# Reading an interface: a minibinder for a Barnesiella DUF1828 protein

The target, a DUF1828 domain-containing protein from Barnesiella (possibly one domain of it): MRTLKQVIIESNDDIELWSSITVWEGPRHELAIQLEFIDHDDHTRDHKITATLDRGEATLLADRLGIAPEAIPQTLFDRYGDTSNTSVPSGVEALFEEILNFILDHGARYRLIRE

The starting 67-residue minibinder: GPPRDRKVEAFVADKGDHLVLVVNSADPGAQELVAFVARLARRRGKNLVIFSSKDEEDAEEIIERLQ

Predicted starting complex, target first:
């Protein structure tokens, strides 16, 4: 779990557009949650948005959730991954926003990187 | 030619009545992150306050001062 990316959800109901949300713990115990978007008809639209909580912020979030920091990726998967049977890319993006707001709701902050 | 690394970095924190975004506004891709975070603020029912930073160290200092 610590070094493995866990796919929370990926879209499967659109031929041209694909997106996914992954979560992982980095080598310095940071928590990363990433949205990836691919447009197979126009790859200039491809991008990723990664939210990163440093170790201190990940620990804060875990404390607020009553879990160990290492359990955060599985907790997010359990909360958000099982509720999606079929998703279009816009639904995956909305879920990513929901996860990011959940983190803010618990008083943690994050860095965003768009690439 | 296109930028070598099209990475745009921002910092996001909830500070009471405001959602705070710290980003280098001169970065060509900053507007995409601003638009994304503006959606977060709207869904939270909060005003978005944007600060421009020069680098990561400056951004962290700005966030600390808003405590």
């Amino acid at each position: 779990m610590r070094t493995l990316k866990q796919v929370i959800i990926e879209s499967n109901d659109d031929i041209e557009l694909w997106s996914s949300i992954t979560v992982w713990e980095g080598p310095r115990h940071e928590l990363a949650i990433q949205l990836e978007f691919i447009d197979h008809d126009d790859h200039t639209r491809d991008h990723k948005i990664t939210a990163t909580l440093d170790r201190g912020e990940a620990t804060l979030l875990a404390d607020r959730l009553g879990i160990a920091p290492e359990a955060i990726p599985q907790t997010l998967f359990d909360r958000y991954g099982d509720t999606s049977n079929t998703s279009v890319p816009s639904g995956v993006e909305a879920l990513f926003e929901e996860i990011l707001n959940f983190i803010l709701d618990h008083g943690a902050r994050y860095r965003l990187i768009r690439e | 030619g296109p930028p070598r690394d099209r990475k745009v970095e921002a910092f996001v924190a909830d500070k009471g009545d405001h959602l705070v975004l710290v980003v280098n506004s001169a970065d060509p891709g900053a507007q995409e992150l601003v638009a994304f975070v503006a959606r977060l603020a709207r869904r939270r029912g909060k005003n978005l306050v944007i600060f421009s930073s020069k680098d990561e160290e400056d951004a962290e200092e700005i966030i600390e001062r808003l405590q």

The site has two parts. The binder's first strand pairs with the target strand running from Y110 to R114. Beside it, the binder's first helix lies against a target helix bearing acidic E93, E97 and D105 and hydrophobic F96, L100 and L104.

All structures and outcomes here are computed predictions, untested by experiment. Each variant is compared with the baseline, the best design so far, which changes only when a variant beats it. Residues belong to the binder unless marked as the target's.

## R6K and E32Y

Q: Loop residue R6 grazes target R114 and E115, and E32, in the first helix, rests against target R114. With R6K and E32Y, is predicted binding tighter or looser?

A: Neither; it is about the same. K6 has no steady contact, while Y32 still rests against target R114, suggesting that this contact does not require an acid.

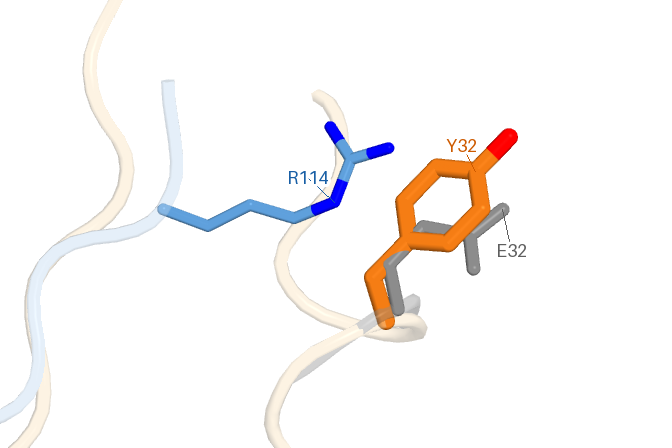
E32Y beside target R114, with the old side chain gray, the new one orange and target residues blue. Dashes in these pictures mark polar contacts in a single prediction; the discussion ignores those that don't recur across predictions.

## R39Y and R43Y

Q: In the first helix, R39 forms salt bridges with target E93 and E97, and R43 with target E97. Do R39Y and R43Y help or hurt?

A: They hurt the prediction badly. Y39 leans on target E97, and Y43 has no lasting contact. Neutral tyrosines cannot form salt bridges, which probably explains the loss.

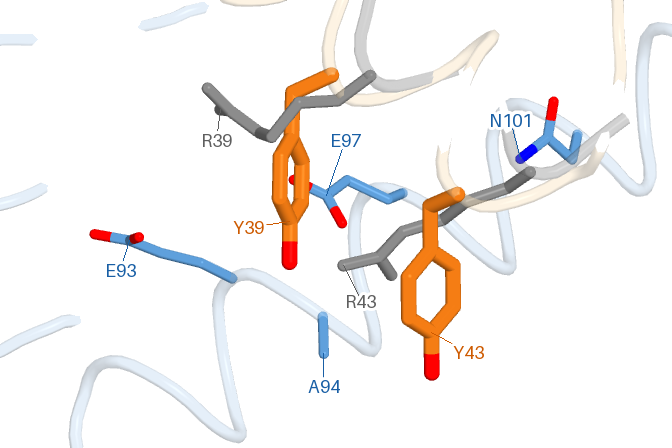
R39Y and R43Y with target E93, A94, E97 and N101.

## R43Y

Q: How does R43Y alone, replacing one of the arginines paired with target E97, affect recognition?

A: Predicted recognition suffers, though less than with both tyrosines. Y43 only brushes target N101. Each arginine therefore seems to contribute at this acidic patch.

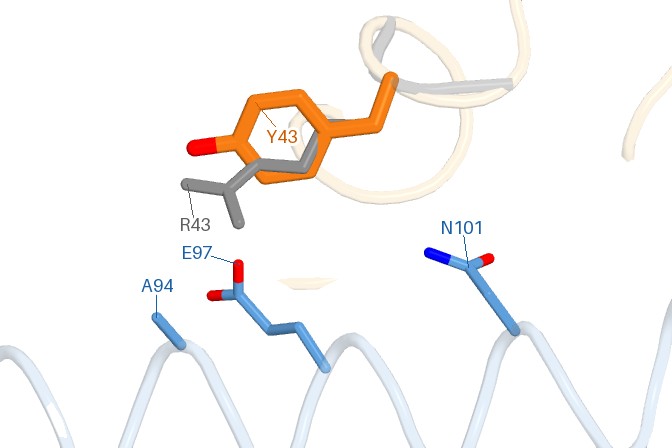
R43Y with target A94, E97 and N101.

## Q67R

Q: The C-terminal Q67 only grazes target R109. Does Q67R make the modelled binding tighter or looser?

A: Tighter, and Q67R joins the baseline. R67 forms a salt bridge with target E57 and lies against target R109. The new charge pair apparently outweighs having two arginines close together.

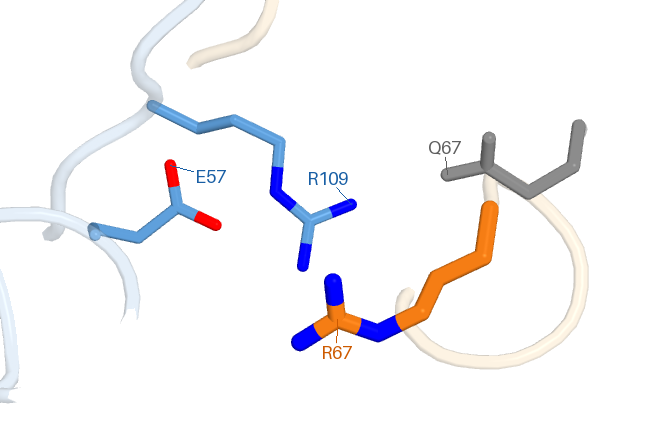
Q67R with target E57 and R109.

## V8A and R44A

Q: V8, in the first strand, makes a backbone hydrogen bond with target R114. R44, in the first helix, hydrogen-bonds to target N101, touches target L104 and forms a salt bridge with target D105. Do V8A and R44A help or hurt?

A: They are predicted to help, and both are carried forward. A8 keeps the backbone bond, while A44 hardly reaches target N101. New backbone hydrogen bonds link L40 to target N101 and R6 to target R114. Smaller side chains may let the binder settle closer, but neither mutation can be credited alone.

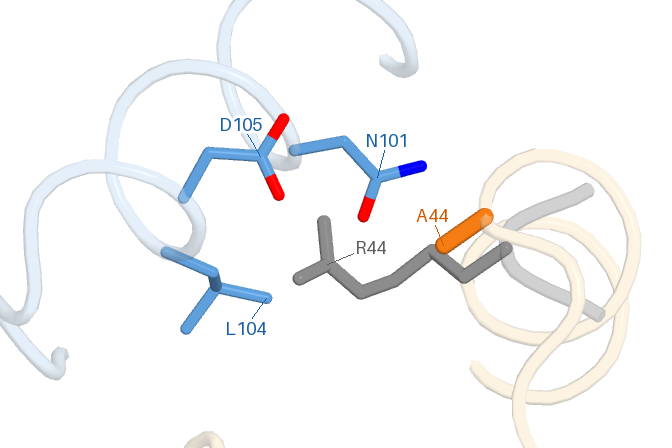
R44A with target N101, L104 and D105.

## A10W

Q: A10, midway along the first strand, pairs its backbone with target L112. What does A10W do to recognition?

A: Predicted recognition suffers severely, and the binder can no longer be placed reliably. Tryptophan is probably too bulky for the space beside the paired strands.

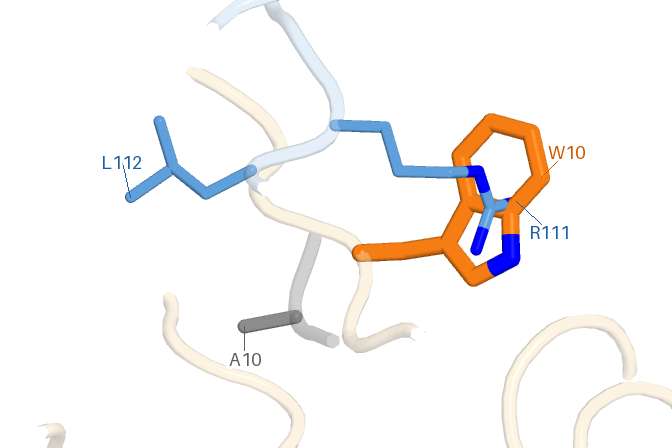
A10W with target R111 and L112, the variant laid onto the baseline's pose.

## K7R, S25G and F36L

Q: Loop residue K7 touches target E115, and S25, in another loop, has no steady contact. F36, in the first helix, nestles among target I49, F96, E97, L100 and L112. Do K7R, S25G and F36L tighten or loosen predicted binding?

A: Neither; it is about level. R7 skims target I113 and R114, G25 stays clear, and L36 retains only target I49. The contacts do not explain why losing so much packing costs so little.

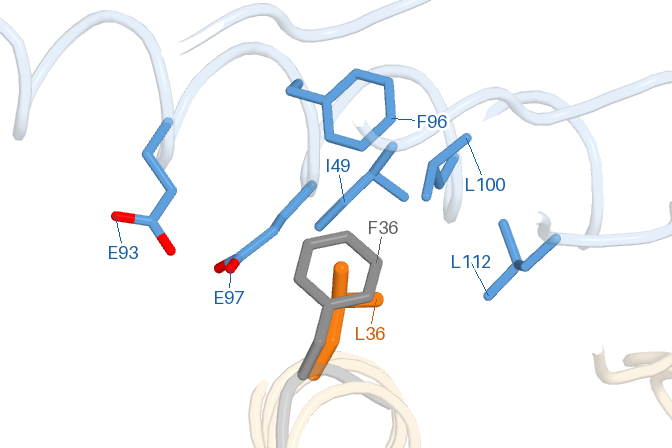
F36L with target I49, E93, F96, E97, L100 and L112.

## E9Q, L40F and R43Y

Q: Strand residue E9 forms a salt bridge with target R111 and touches target I113. In the first helix, L40 contacts target E97, L100 and N101, and R43 rests on target E97. Do E9Q, L40F and R43Y help or hurt?

A: They hurt the prediction greatly. Q9 loses the salt bridge and Y43 loses steady contact. F40 reaches target L104 but gives up the backbone bond to target N101. R43Y was costly alone, so it probably explains part of the drop.

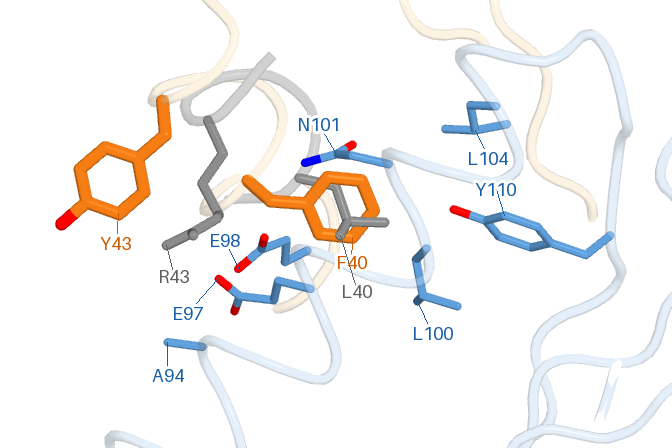
L40F and R43Y with target E97, L100, N101 and L104.

## F11M, L40F and R67Q

Q: Strand residue F11 lies against target R109 and Y110, L40 against the target helix, and R67 near target R109. How do F11M, L40F and R67Q affect recognition?

A: Predicted recognition suffers. M11 touches target R109 and R111, F40 adds target L104 while keeping its backbone bond, and Q67 has no stable partner. Undoing the helpful Q67R is a plausible cause, though the others may contribute.

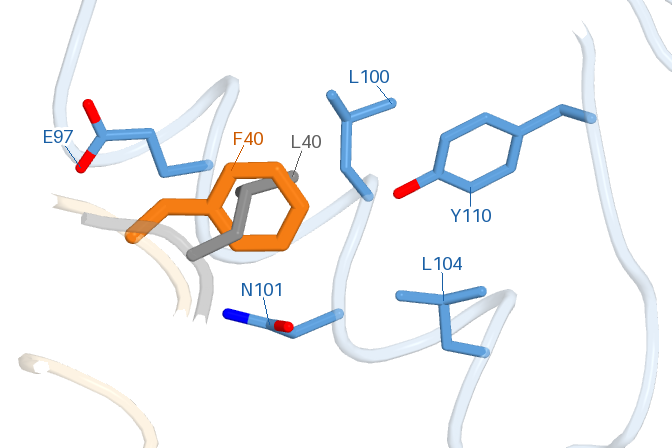
L40F with target E97, L100, N101, L104 and Y110.

## E32A, R39Y and R67K

Q: E32 touches target R114, R39 pairs with target E93 and E97, and R67 sits near target R109. Is the variant with E32A, R39Y and R67K expected to bind more tightly or more loosely?

A: More loosely. A32 keeps its contact, Y39 merely leans on target E97, and K67 grazes target R109. The lost salt bridges at position 39 are a likely cause, and the one between E9 and target R111 also disappears.

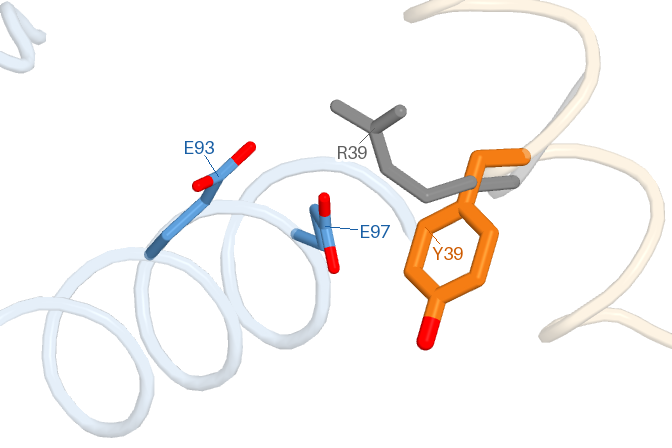
R39Y with target E93 and E97.

## R6E and F36A

Q: R6 makes a backbone hydrogen bond to target R114, and F36 fills the largely hydrophobic pocket around target I49 and L100. Do R6E and F36A help or hurt?

A: They hurt the prediction sharply. E6 hardly touches target R114, and A36 has no steady contact. Alanine likely leaves the pocket empty where leucine could partly fill it, although the charge reversal at position 6 may also matter.

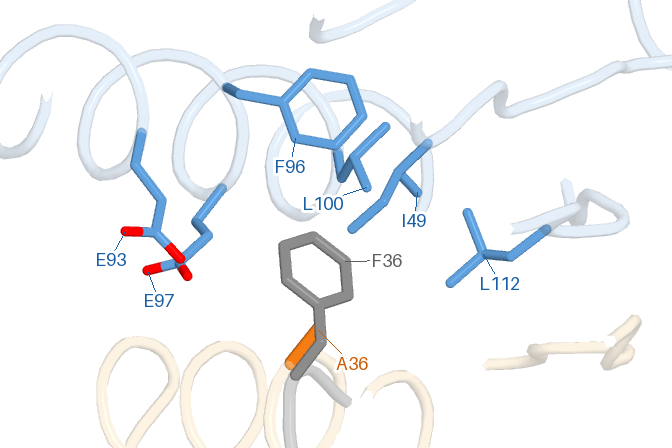
F36A with target I49, F96, L100 and L112.

## R6K, L33T and F36S

Q: R6 bonds to target R114, L33 in the first helix touches target L112, and F36 occupies the pocket. What do R6K, L33T and F36S do to recognition?

A: Predicted recognition falls steeply, leaving no dependable binding arrangement. R6K was tolerated earlier, so the likelier cause is putting small polar residues against a hydrophobic surface.

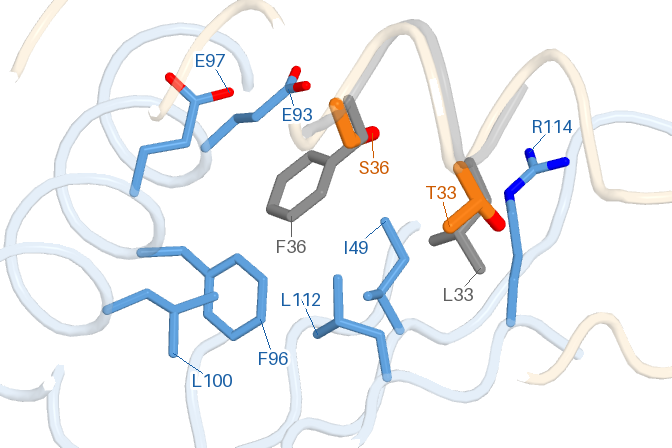
L33T and F36S with target I49, F96, L100 and L112.

## K7R and F36L

Q: K7 touches target E115, and F36 sits in the pocket. Without S25G, do K7R and F36L give tighter or looser predicted binding?

A: Neither, once again. R7 skims target I113 and R114, and L36 contacts only target I49. S25G evidently made little difference, and a medium-sized hydrophobic residue seems sufficient at position 36, at least alongside R7.

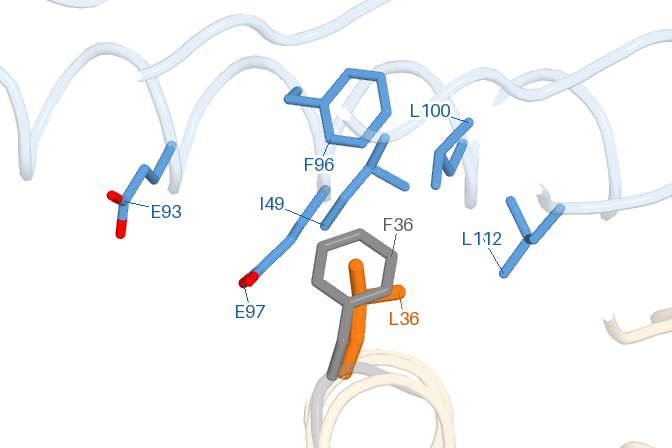
F36L with target I49, F96, L100 and L112.

## K7R, E56R and R65A

Q: K7 rests on target E115, while E56 and R65, in the second helix, have no steady target contact. Do K7R, E56R and R65A help or hurt?

A: They are predicted to help, and all three enter the baseline. R7 brushes target I113, R114 and E115, R56 sits near the like-charged target R111, and A65 stays clear. I63 gains a backbone hydrogen bond to target R109, but the mutated side chains' own contacts do not explain the gain.

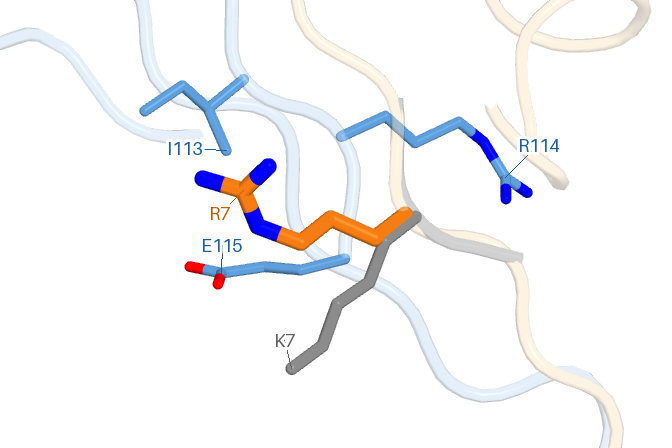
K7R with target I113, R114 and E115.

## A10L, F36W and R56Q

Q: A10 pairs with target L112, F36 fills the pocket, and R56 is near target R111. How do A10L, F36W and R56Q affect recognition?

A: Predicted recognition suffers. L10 adds packing against target L112, W36 keeps the pocket contacts and hydrogen-bonds to target E93, and Q56 has no steady partner. However, R6 and I63 lose their backbone bonds to the target. The extra bulk may shift the binder, though no mutation is isolated.

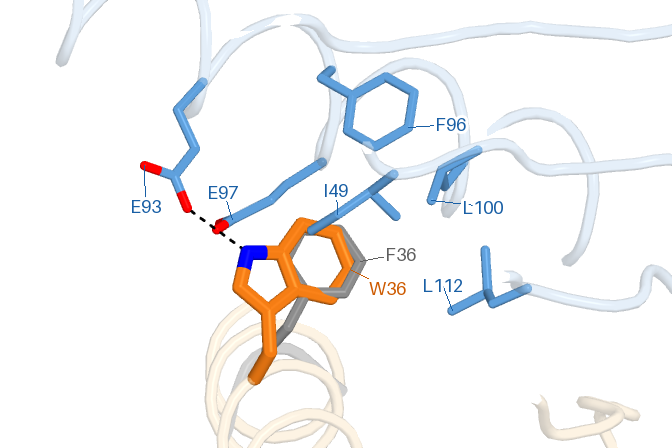
F36W with target I49, E93, F96, L100 and L112.

## R6K

Q: R6 now hydrogen-bonds to the backbone of target T44 and D46, lies against target R45 and makes its backbone bond to target R114. Does R6K tighten or loosen modelled binding?

A: Neither; it is about unchanged. K6 keeps only the bond to target R114, so the arginine's other contacts seem to add little.

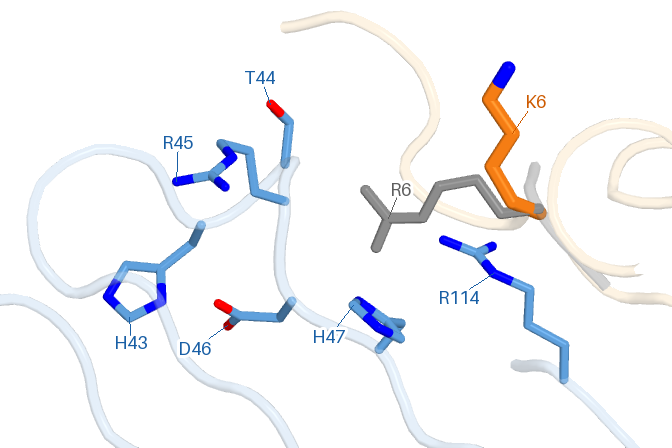
R6K with target T44, R45, D46 and R114.

## V12W, E32K and R67E

Q: Strand residue V12 pairs with target Y110 and fits against target L104 and L112. E32 touches target R114, and R67 forms a salt bridge with target E57. Do V12W, E32K and R67E help or hurt?

A: They hurt the prediction badly, and the binder's placement becomes uncertain. Tryptophan may overfill a snug space, and both charge reversals could set like charges together. Their shares cannot be separated.

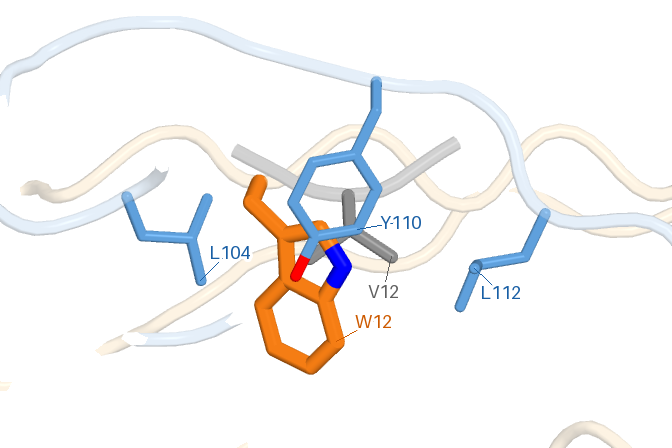
V12W with target L104, Y110 and L112.

## A44T

Q: A44, in the first helix, only just reaches target N101. What does A44T do to recognition?

A: Predicted recognition suffers, although T44 now presses against target N101. Its branched side chain may hold the helices apart, consistent with the earlier gain when alanine replaced arginine alongside V8A.

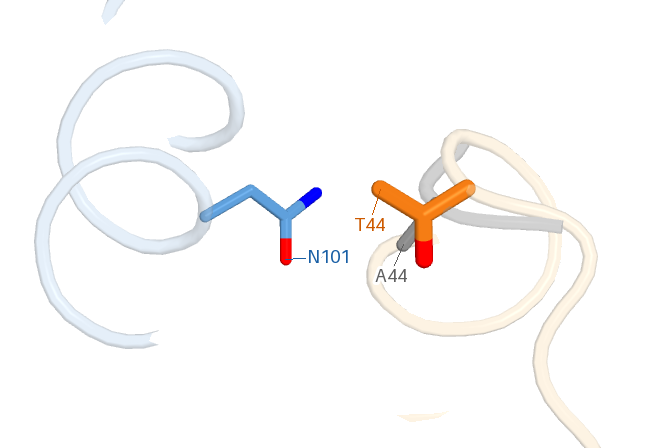
A44T beside target N101.

## L19A

Q: L19, in the second strand, touches target L104. Is L19A expected to bind more tightly or more loosely?

A: Neither; it does about as well. A19 loses the contact, while K46 gains a salt bridge with target D105. The lost contact is probably peripheral or compensated.

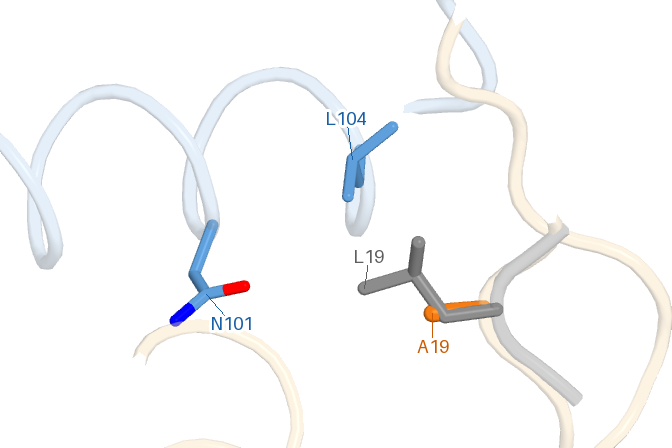
L19A with target N101 and L104.

## What this target wants

The best design carries K7R, V8A, R44A, E56R, R65A and Q67R. Its predicted binding is far better than the start's, with a confidently modelled interface.

Its sequence: GPPRDRRAEAFVADKGDHLVLVVNSADPGAQELVAFVARLARRAGKNLVIFSSKDREDAEEIIEALR

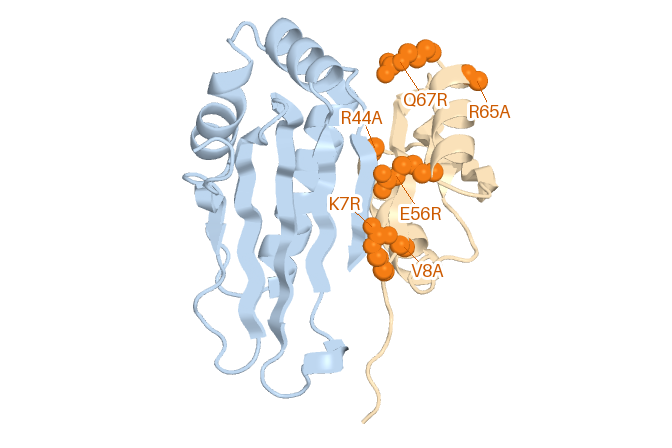
The final complex, with the target pale blue, the binder pale orange and side chains that differ from the start as orange spheres.

The predictions favor a binder strand whose backbone at positions 8, 10 and 12 pairs with target R114, L112 and Y110. Compact side chains suit these positions, and E9 supplies an acid for target R111. Tryptophan is disfavored at 10 and possibly at 12.

On the first helix, they favor a hydrophobic residue at 36, either phenylalanine or leucine, flanked by L33 and L40. Arginines at 39 and 43 complement target E93 and E97, and alanine does better than threonine at 44. At the C-terminus, R67 reaches target E57. Positions 6, 19 and 32 appear more forgiving.

The changes to avoid are those that crowd the paired strands, leave the pocket to a small or polar residue, or remove the positive charges facing the target's acidic helix. Extra contacts alone do not guarantee better predicted binding.